Side-chain changes in a minibinder for human C2CD3

The target was human C2 domain-containing protein 3 (C2CD3).

Target sequence: SSGLLDVGLRYRRSPRTAEGVLAARTVSISVQIIRACGLQAAAKALAEREPALQFSATVGVNASVTTHLSFLPQGEQRRTHPVACSFCPEFSHHVEFTCNLVTQHCSGEACFLAELLEFAEVIFAVYHENTKSASDIISIESCKEYLLGVVKVPTKELLIKRSGITGWY

Starting minibinder: SEKIFIYVRGDSFEKLWEIAKKIVEEARKLGLYIIVTYDPKTGTLIILITGDSPEELEKVVELAKEIAEKYGAKVEVRRE

Folding the sequences together gives this model.
Amino acid sequence: SSGLLDVGLRYRRSPRTAEGVLAARTVSISVQIIRACGLQAAAKALAEREPALQFSATVGVNASVTTHLSFLPQGEQRRTHPVACSFCPEFSHHVEFTCNLVTQHCSGEACFLAELLEFAEVIFAVYHENTKSASDIISIESCKEYLLGVVKVPTKELLIKRSGITGWY
Amino acid sequence: SEKIFIYVRGDSFEKLWEIAKKIVEEARKLGLYIIVTYDPKTGTLIILITGDSPEELEKVVELAKEIAEKYGAKVEVRRE
């Protein structure tokens, strides 16, 4: 596969006061999903097994991206709106995760957010979406999605780099 | 937001592709969200548009009817 995703990550904490380490109780982890490219190969591969995808493999996919911060529950993931008929979609989407500076490990023990970020990842999943046929449609779910690719970006460097992390992955 | 489903039936994949491209272009200009699906069992192009402006959604529906008529394709619309 030659698909790539252009993203940015930024970590911002409140400035420390001269008097203490508890100046910030929350931290914002900002994630920007800018665009993708090179999705044709993944779409073509899916179309080999899914005849319903032949049209999309020719004209472009209905792309969307989910974003999940690995130490948060899966239900906290976020999703872009779809961009139709493109192998190089522009999303220009921003997601912000607000996290407590002192939080809980999955074991229930209190820990600093930095301990989680050292080993955490932001997980991006790129999907193609198809509308289900009219005869199959219940008003709640009208689409079926197909995974095109997954990108994982470690959060470790956010602890060091003031300007954050940006680029193609 | 509102959803409108537009079903386009034609006898040619190439015609359906041309119709899809034009509709996607217009939906993008109007700031609407759109996905385009092809059902090969019925030869049907399924176009789902989503937006907050009923007026803008109806503009795309009317364009779809105009384009499909030009290509000799049949159109059915369902509003949700």

The structures and binding effects described here are plausible, but all were computed and none was measured.

Trial 1. In the starting binder, Phe13 was changed to Trp and Ile34 to Val. Phe13, in the first helix, lay against the target's helical residues Phe55 and Thr58, while Ile34, in the second strand, only grazed target Pro82 and Ala84. The pair was predicted to be neutral and was not kept. Trp13 held on to target Phe55 and exchanged Thr58 for Gln54, Val34 settled against target Ala84, and binder Lys21 gained a hydrogen bond to the backbone of target Val59. The new arrangement apparently offered about as much as the old.

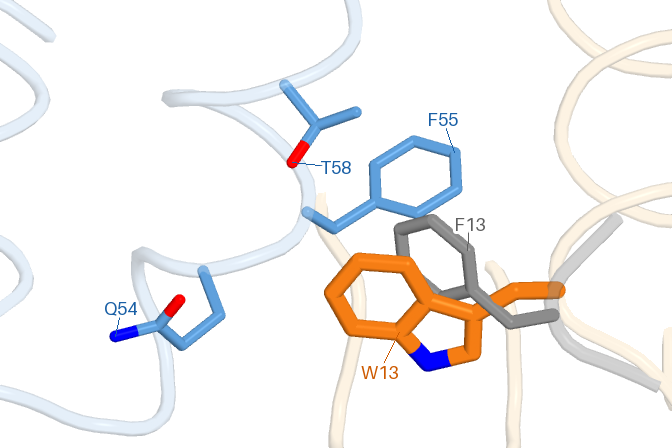
Binder Phe13 to Trp beside target Gln54, Phe55 and Thr58, with the old side chain in gray, the new one in orange and the target's residues in blue. Here and below, any dashes link polar atoms that lie close in one sampled model; the text counts only contacts that most of the models share.

Trial 2. Phe13 to Trp and Ile34 to Val were repeated, now with Ile23 to Val, at a first-helix position that had no steady contact with the target. This design scored below the starting one and was dropped. It could not be placed on the target with confidence. Only Val23 distinguished it from trial 1, so the smaller side chain seemed poorly tolerated in this particular combination, for reasons the contacts did not reveal.

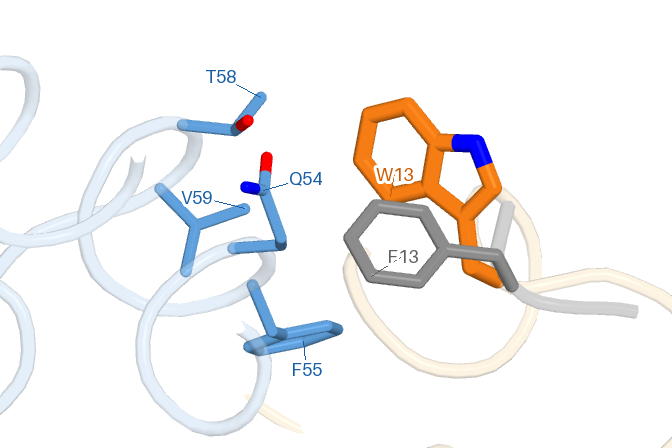
Binder Phe13 to Trp, with target Gln54, Phe55, Thr58 and Val59.

Trial 3. Binder Trp17, which reached from the first helix to target Phe55 and Val59, was changed to Leu. The variant was predicted to bind far more weakly and was discarded. No reliable binding mode emerged. Leucine is hydrophobic too, but it probably could not cover this patch of the target's helix as the broad indole ring had.

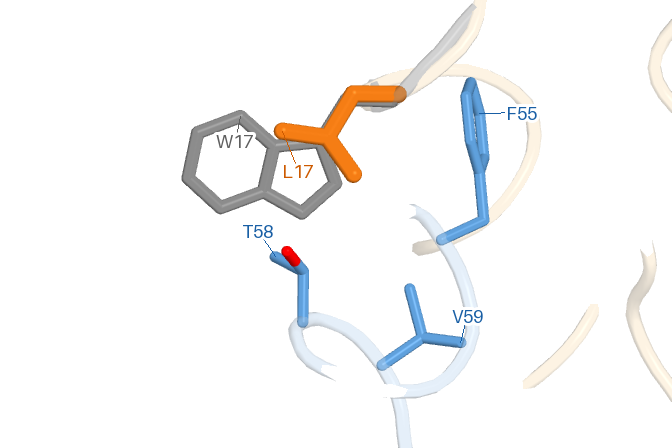
Trp17 to Leu near target Phe55, Thr58 and Val59, with the old binder laid onto the new pose.

Trial 4. Glu2 to Thr, in a binder loop, was paired with Arg79 to Ile, in the fourth strand. Neither original residue touched the target consistently. The changes were predicted to be strongly deleterious, and the starting design stayed. The binder's placement became uncertain, which no direct contact explained. Removing these charged side chains may have disturbed its own fold.

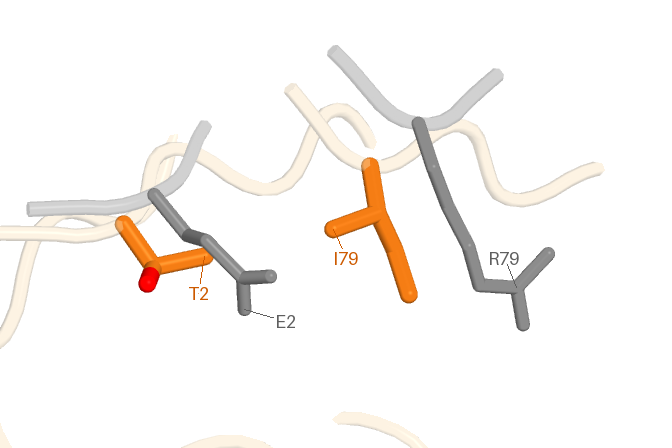
Binder Glu2 to Thr and Arg79 to Ile, with no target residue near enough to draw.

Trial 5. Asp11, in a binder loop, was changed to Met, and Ile23 to Val. Both lacked lasting contact with the target. The result scored above the starting design and became the best design so far. The new residues also stayed off the interface, but contacts shifted elsewhere. Binder Phe13 and Trp17 met target Ser56, and binder Ile34 closed onto target Ala84, while binder Phe13, Tyr38 and Pro40 left target Thr58, Phe55 and Ala52, respectively. The benefit was presumably indirect and could not be assigned to either change. Taken with trial 2, it suggested that the effect of Val23 depended on the surrounding sequence.

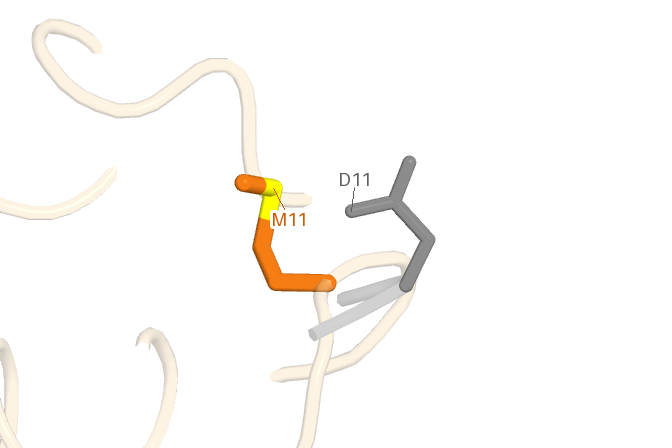
Asp11 to Met, with the old binder laid onto the new pose and no target residue close enough to show.

Trial 6. The binder's second strand received Ile34 to Met, Val36 to Leu and Thr37 to Gln. Ile34 had rested on target Ala84, and Val36 on target Cys85, with a backbone hydrogen bond to target Asn62. Thr37 had lain against target Asn130 and Thr131, hydrogen-bonding to the latter's backbone. With some doubt, the set was predicted to diminish binding, and it was not retained. Leu36 preserved its predecessor's contacts, and Gln37 kept the backbone bond and added one to target Ser142. However, Gln37 no longer packed against target Thr131, Met34 merely brushed the target, and the binder shifted. Longer side chains may have fitted this closely held strand less well.

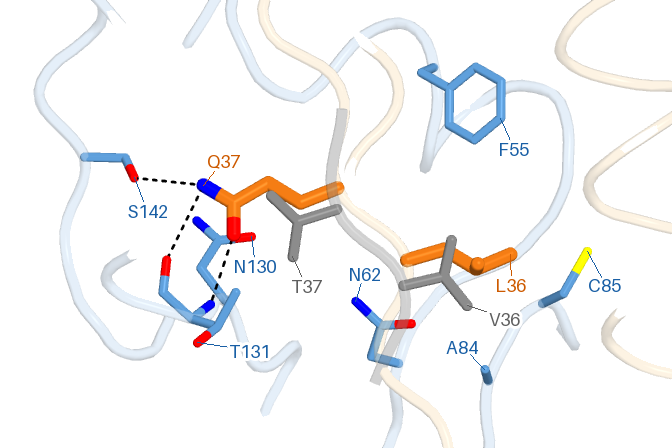
Binder Thr37 to Gln and Val36 to Leu, among target residues including Asn62, Cys85, Asn130, Thr131 and Ser142.

Trial 7. The binder changes were Met11 to Leu, Val24 to Ile, Ile34 to Val and Val60 to Ala. Val24, in the first helix, had touched the target's strand residues Ala84 and Cys85, and Ile34 had shared Ala84. Met11 and the second-helix Val60 had no steady target partners. Together the changes were predicted to boost binding greatly, and all were carried forward. Ile24 and Val34 kept the same partners, while binder Val36 and Tyr38 gained contact with target Phe55 and the contacts with target Ser56 disappeared. A larger side chain at 24 and a smaller one at 34 may have fitted better around target Ala84, although no change was isolated.

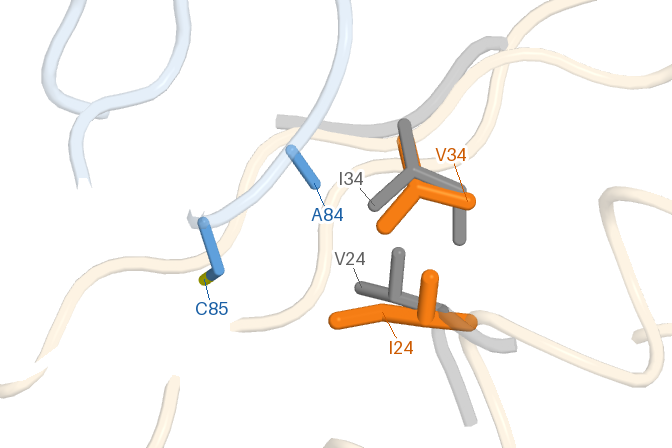
Binder Ile34 to Val and Val24 to Ile beside target Ala84 and Cys85.

Trial 8. Leu45, in the binder's third strand and only just in reach of target Phe55, was changed to Phe. The variant scored level with the best design so far, so Leu stayed. The new ring lay against target Phe55, and binder Asp39 gained a hydrogen bond to target Ser133. Other binder residues already surrounded Phe55, so further coverage perhaps had little to add.

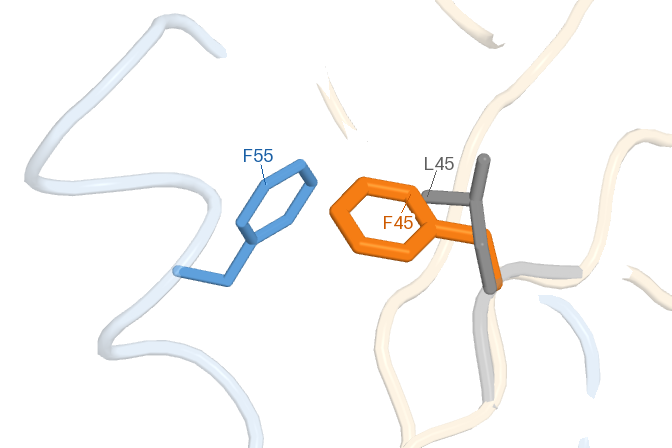
Binder Leu45 to Phe next to target Phe55.

Trial 9. Leu11 to Met was combined with Phe13 to Trp. Binder Leu11 had made no regular target contact, whereas Phe13 had leaned on target Phe55. This design was predicted to bind more tightly and became the best design so far. Trp13 remained on target Phe55, binder Leu45 now packed against that ring too, and Met11 stayed off the interface. The larger indole may have helped enclose Phe55, but its effect was not separated from that of Met11, and Trp13 had brought no gain in the combinations of trials 1 and 2.

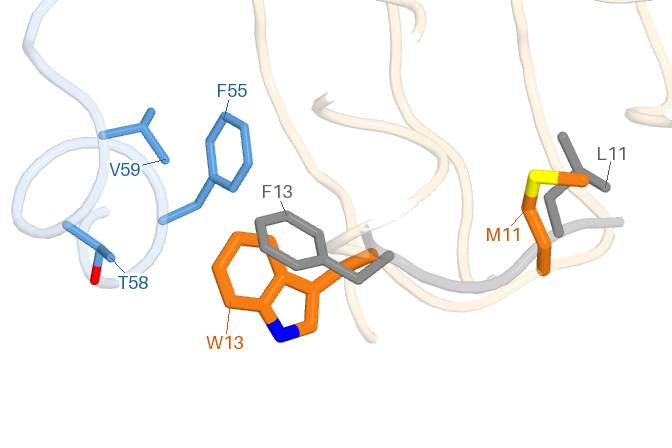
Binder Phe13 to Trp and Leu11 to Met, with target Phe55, Thr58 and Val59.

Trial 10. Met11 to Leu was tried with Ala64 to Val, in the binder's second helix. Neither old residue had a stable target contact. The design scored far below the best design so far and was rejected. The new residues did not engage the target either, yet the binder adopted a different pose. Since Leu11 had been acceptable in trial 7, Val64 was the likelier cause. Valine is bulkier than alanine and less suited to helices, so it may have strained the fold.

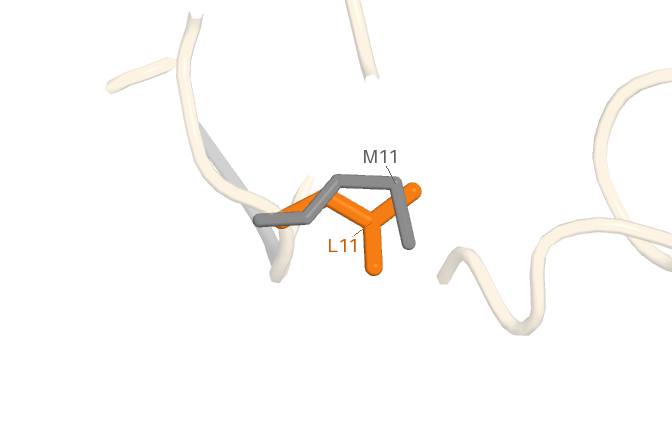
Met11 to Leu, with the old binder superimposed on the new pose and no target residue within drawing range.

Trial 11. Val8, a residue of the binder's first strand without steady target contact, was changed to Ile. The predicted effect was neutral, and Val8 was retained. Ile8 likewise stayed out of the interface. Both side chains are beta-branched and suit strands, which probably made the extra carbon easy to accommodate.

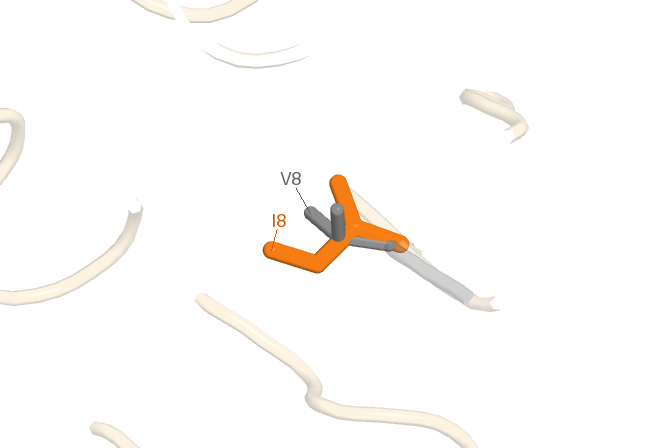
Binder Val8 to Ile, with no target residue close enough to appear.

Trial 12. Val8 to Ile was joined by Arg9 to Glu, in the same strand, and Ala60 to Val. None of these binder positions had regularly touched the target. The combination scored about the same as the best design so far and was not adopted. The new residues found no target partners, but binder Arg78 reached target Ile137, while binder Ile24 lost target Ala84 and Cys85. The gain and the loss may have offset each other.

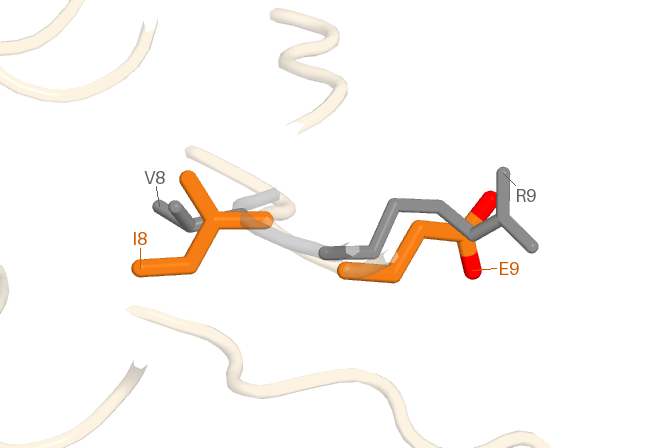
Binder Arg9 to Glu and Val8 to Ile, with no target residue near enough to show.

Trial 13. Val8 to Ile and Arg9 to Glu were next combined with Glu25 to Lys, in the binder's first helix. Glu25, like the other two, had no persistent target contact. Binding was predicted to diminish sharply, and the changes were discarded. No dependable pose was found. The strand changes had been tolerated in trial 12, so suspicion fell on the charge reversal next to binder Ile24, though it was not tested alone.

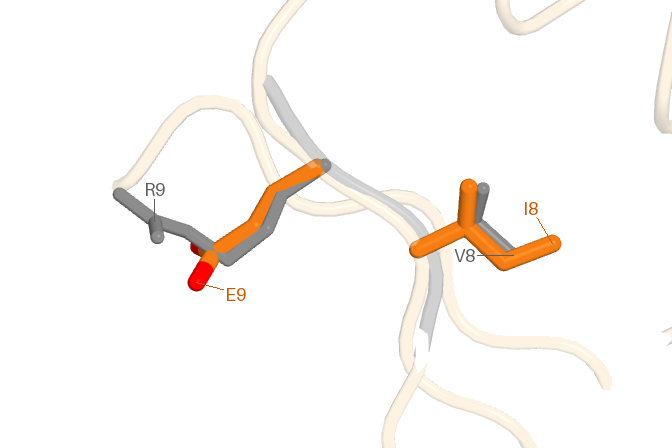
Arg9 to Glu and Val8 to Ile, with the old binder laid onto the new pose and no target residue close enough to draw.

Trial 14. Ile35, in the binder's second strand, was changed to His. It had nestled against target Asn62, Pro82 and Glu129. This single change was predicted to be highly deleterious, and Ile35 was kept. The complex could no longer be modelled with confidence. A flat, polar imidazole was probably a poor substitute for a branched hydrocarbon against the proline ring and its neighbours.

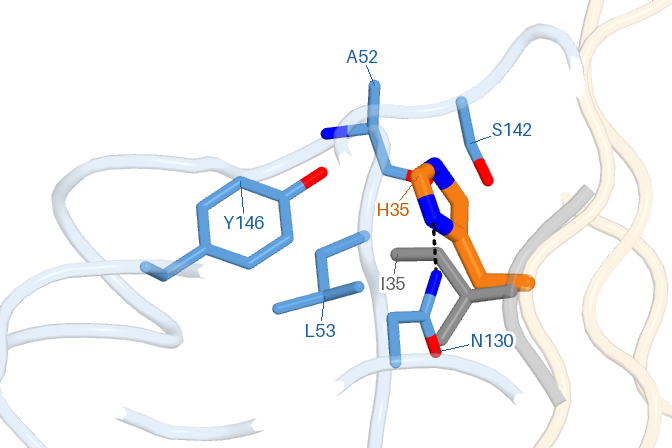
Ile35 to His, with the old binder laid onto the new pose and target Ala52, Leu53, Asn130, Ser142 and Tyr146 drawn.

The best design overall came from trial 9. It scored far above the start, had a confidently predicted interface, and carried Asp11 to Met, Phe13 to Trp, Ile23 to Val, Val24 to Ile, Ile34 to Val and Val60 to Ala.

Final sequence: SEKIFIYVRGMSWEKLWEIAKKVIEEARKLGLYVIVTYDPKTGTLIILITGDSPEELEKAVELAKEIAEKYGAKVEVRRE

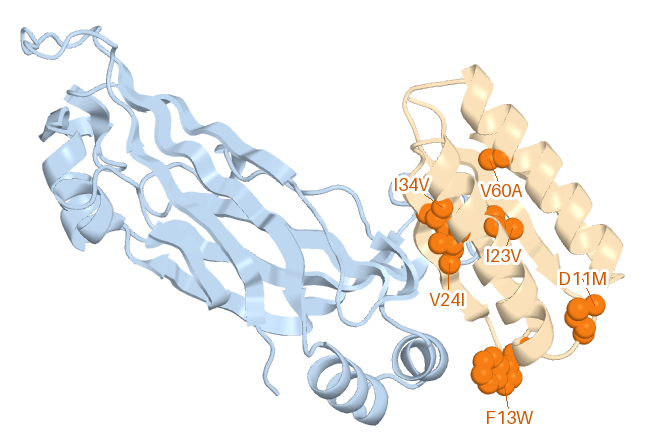
The final complex, with the target in pale blue, the binder in pale orange and the side chains that differ from the start as orange spheres.

For this target, the predictions favored a binder that surrounded target Phe55 with aromatic and aliphatic side chains: Trp13, Trp17, Val36, Tyr38 and Leu45. A large ring appeared important at 17, whereas 45 accepted Leu or Phe. They also favored branched hydrophobic residues, binder Ile24 and Val34, at the target's Ala84 and Cys85 patch. The binder's second strand carried much of the rest, with Ile35 against target Pro82, a backbone hydrogen bond linking Val36 to target Asn62, and the small, polar Thr37 bonded to the backbone of target Thr131. The predictions disfavored Leu at binder position 17, His at 35 and, less certainly, longer side chains at 34, 36 and 37 together. They also called for care outside the interface, where binders containing Val64, Lys25, or Thr2 with Ile79 were all expected to bind far more weakly.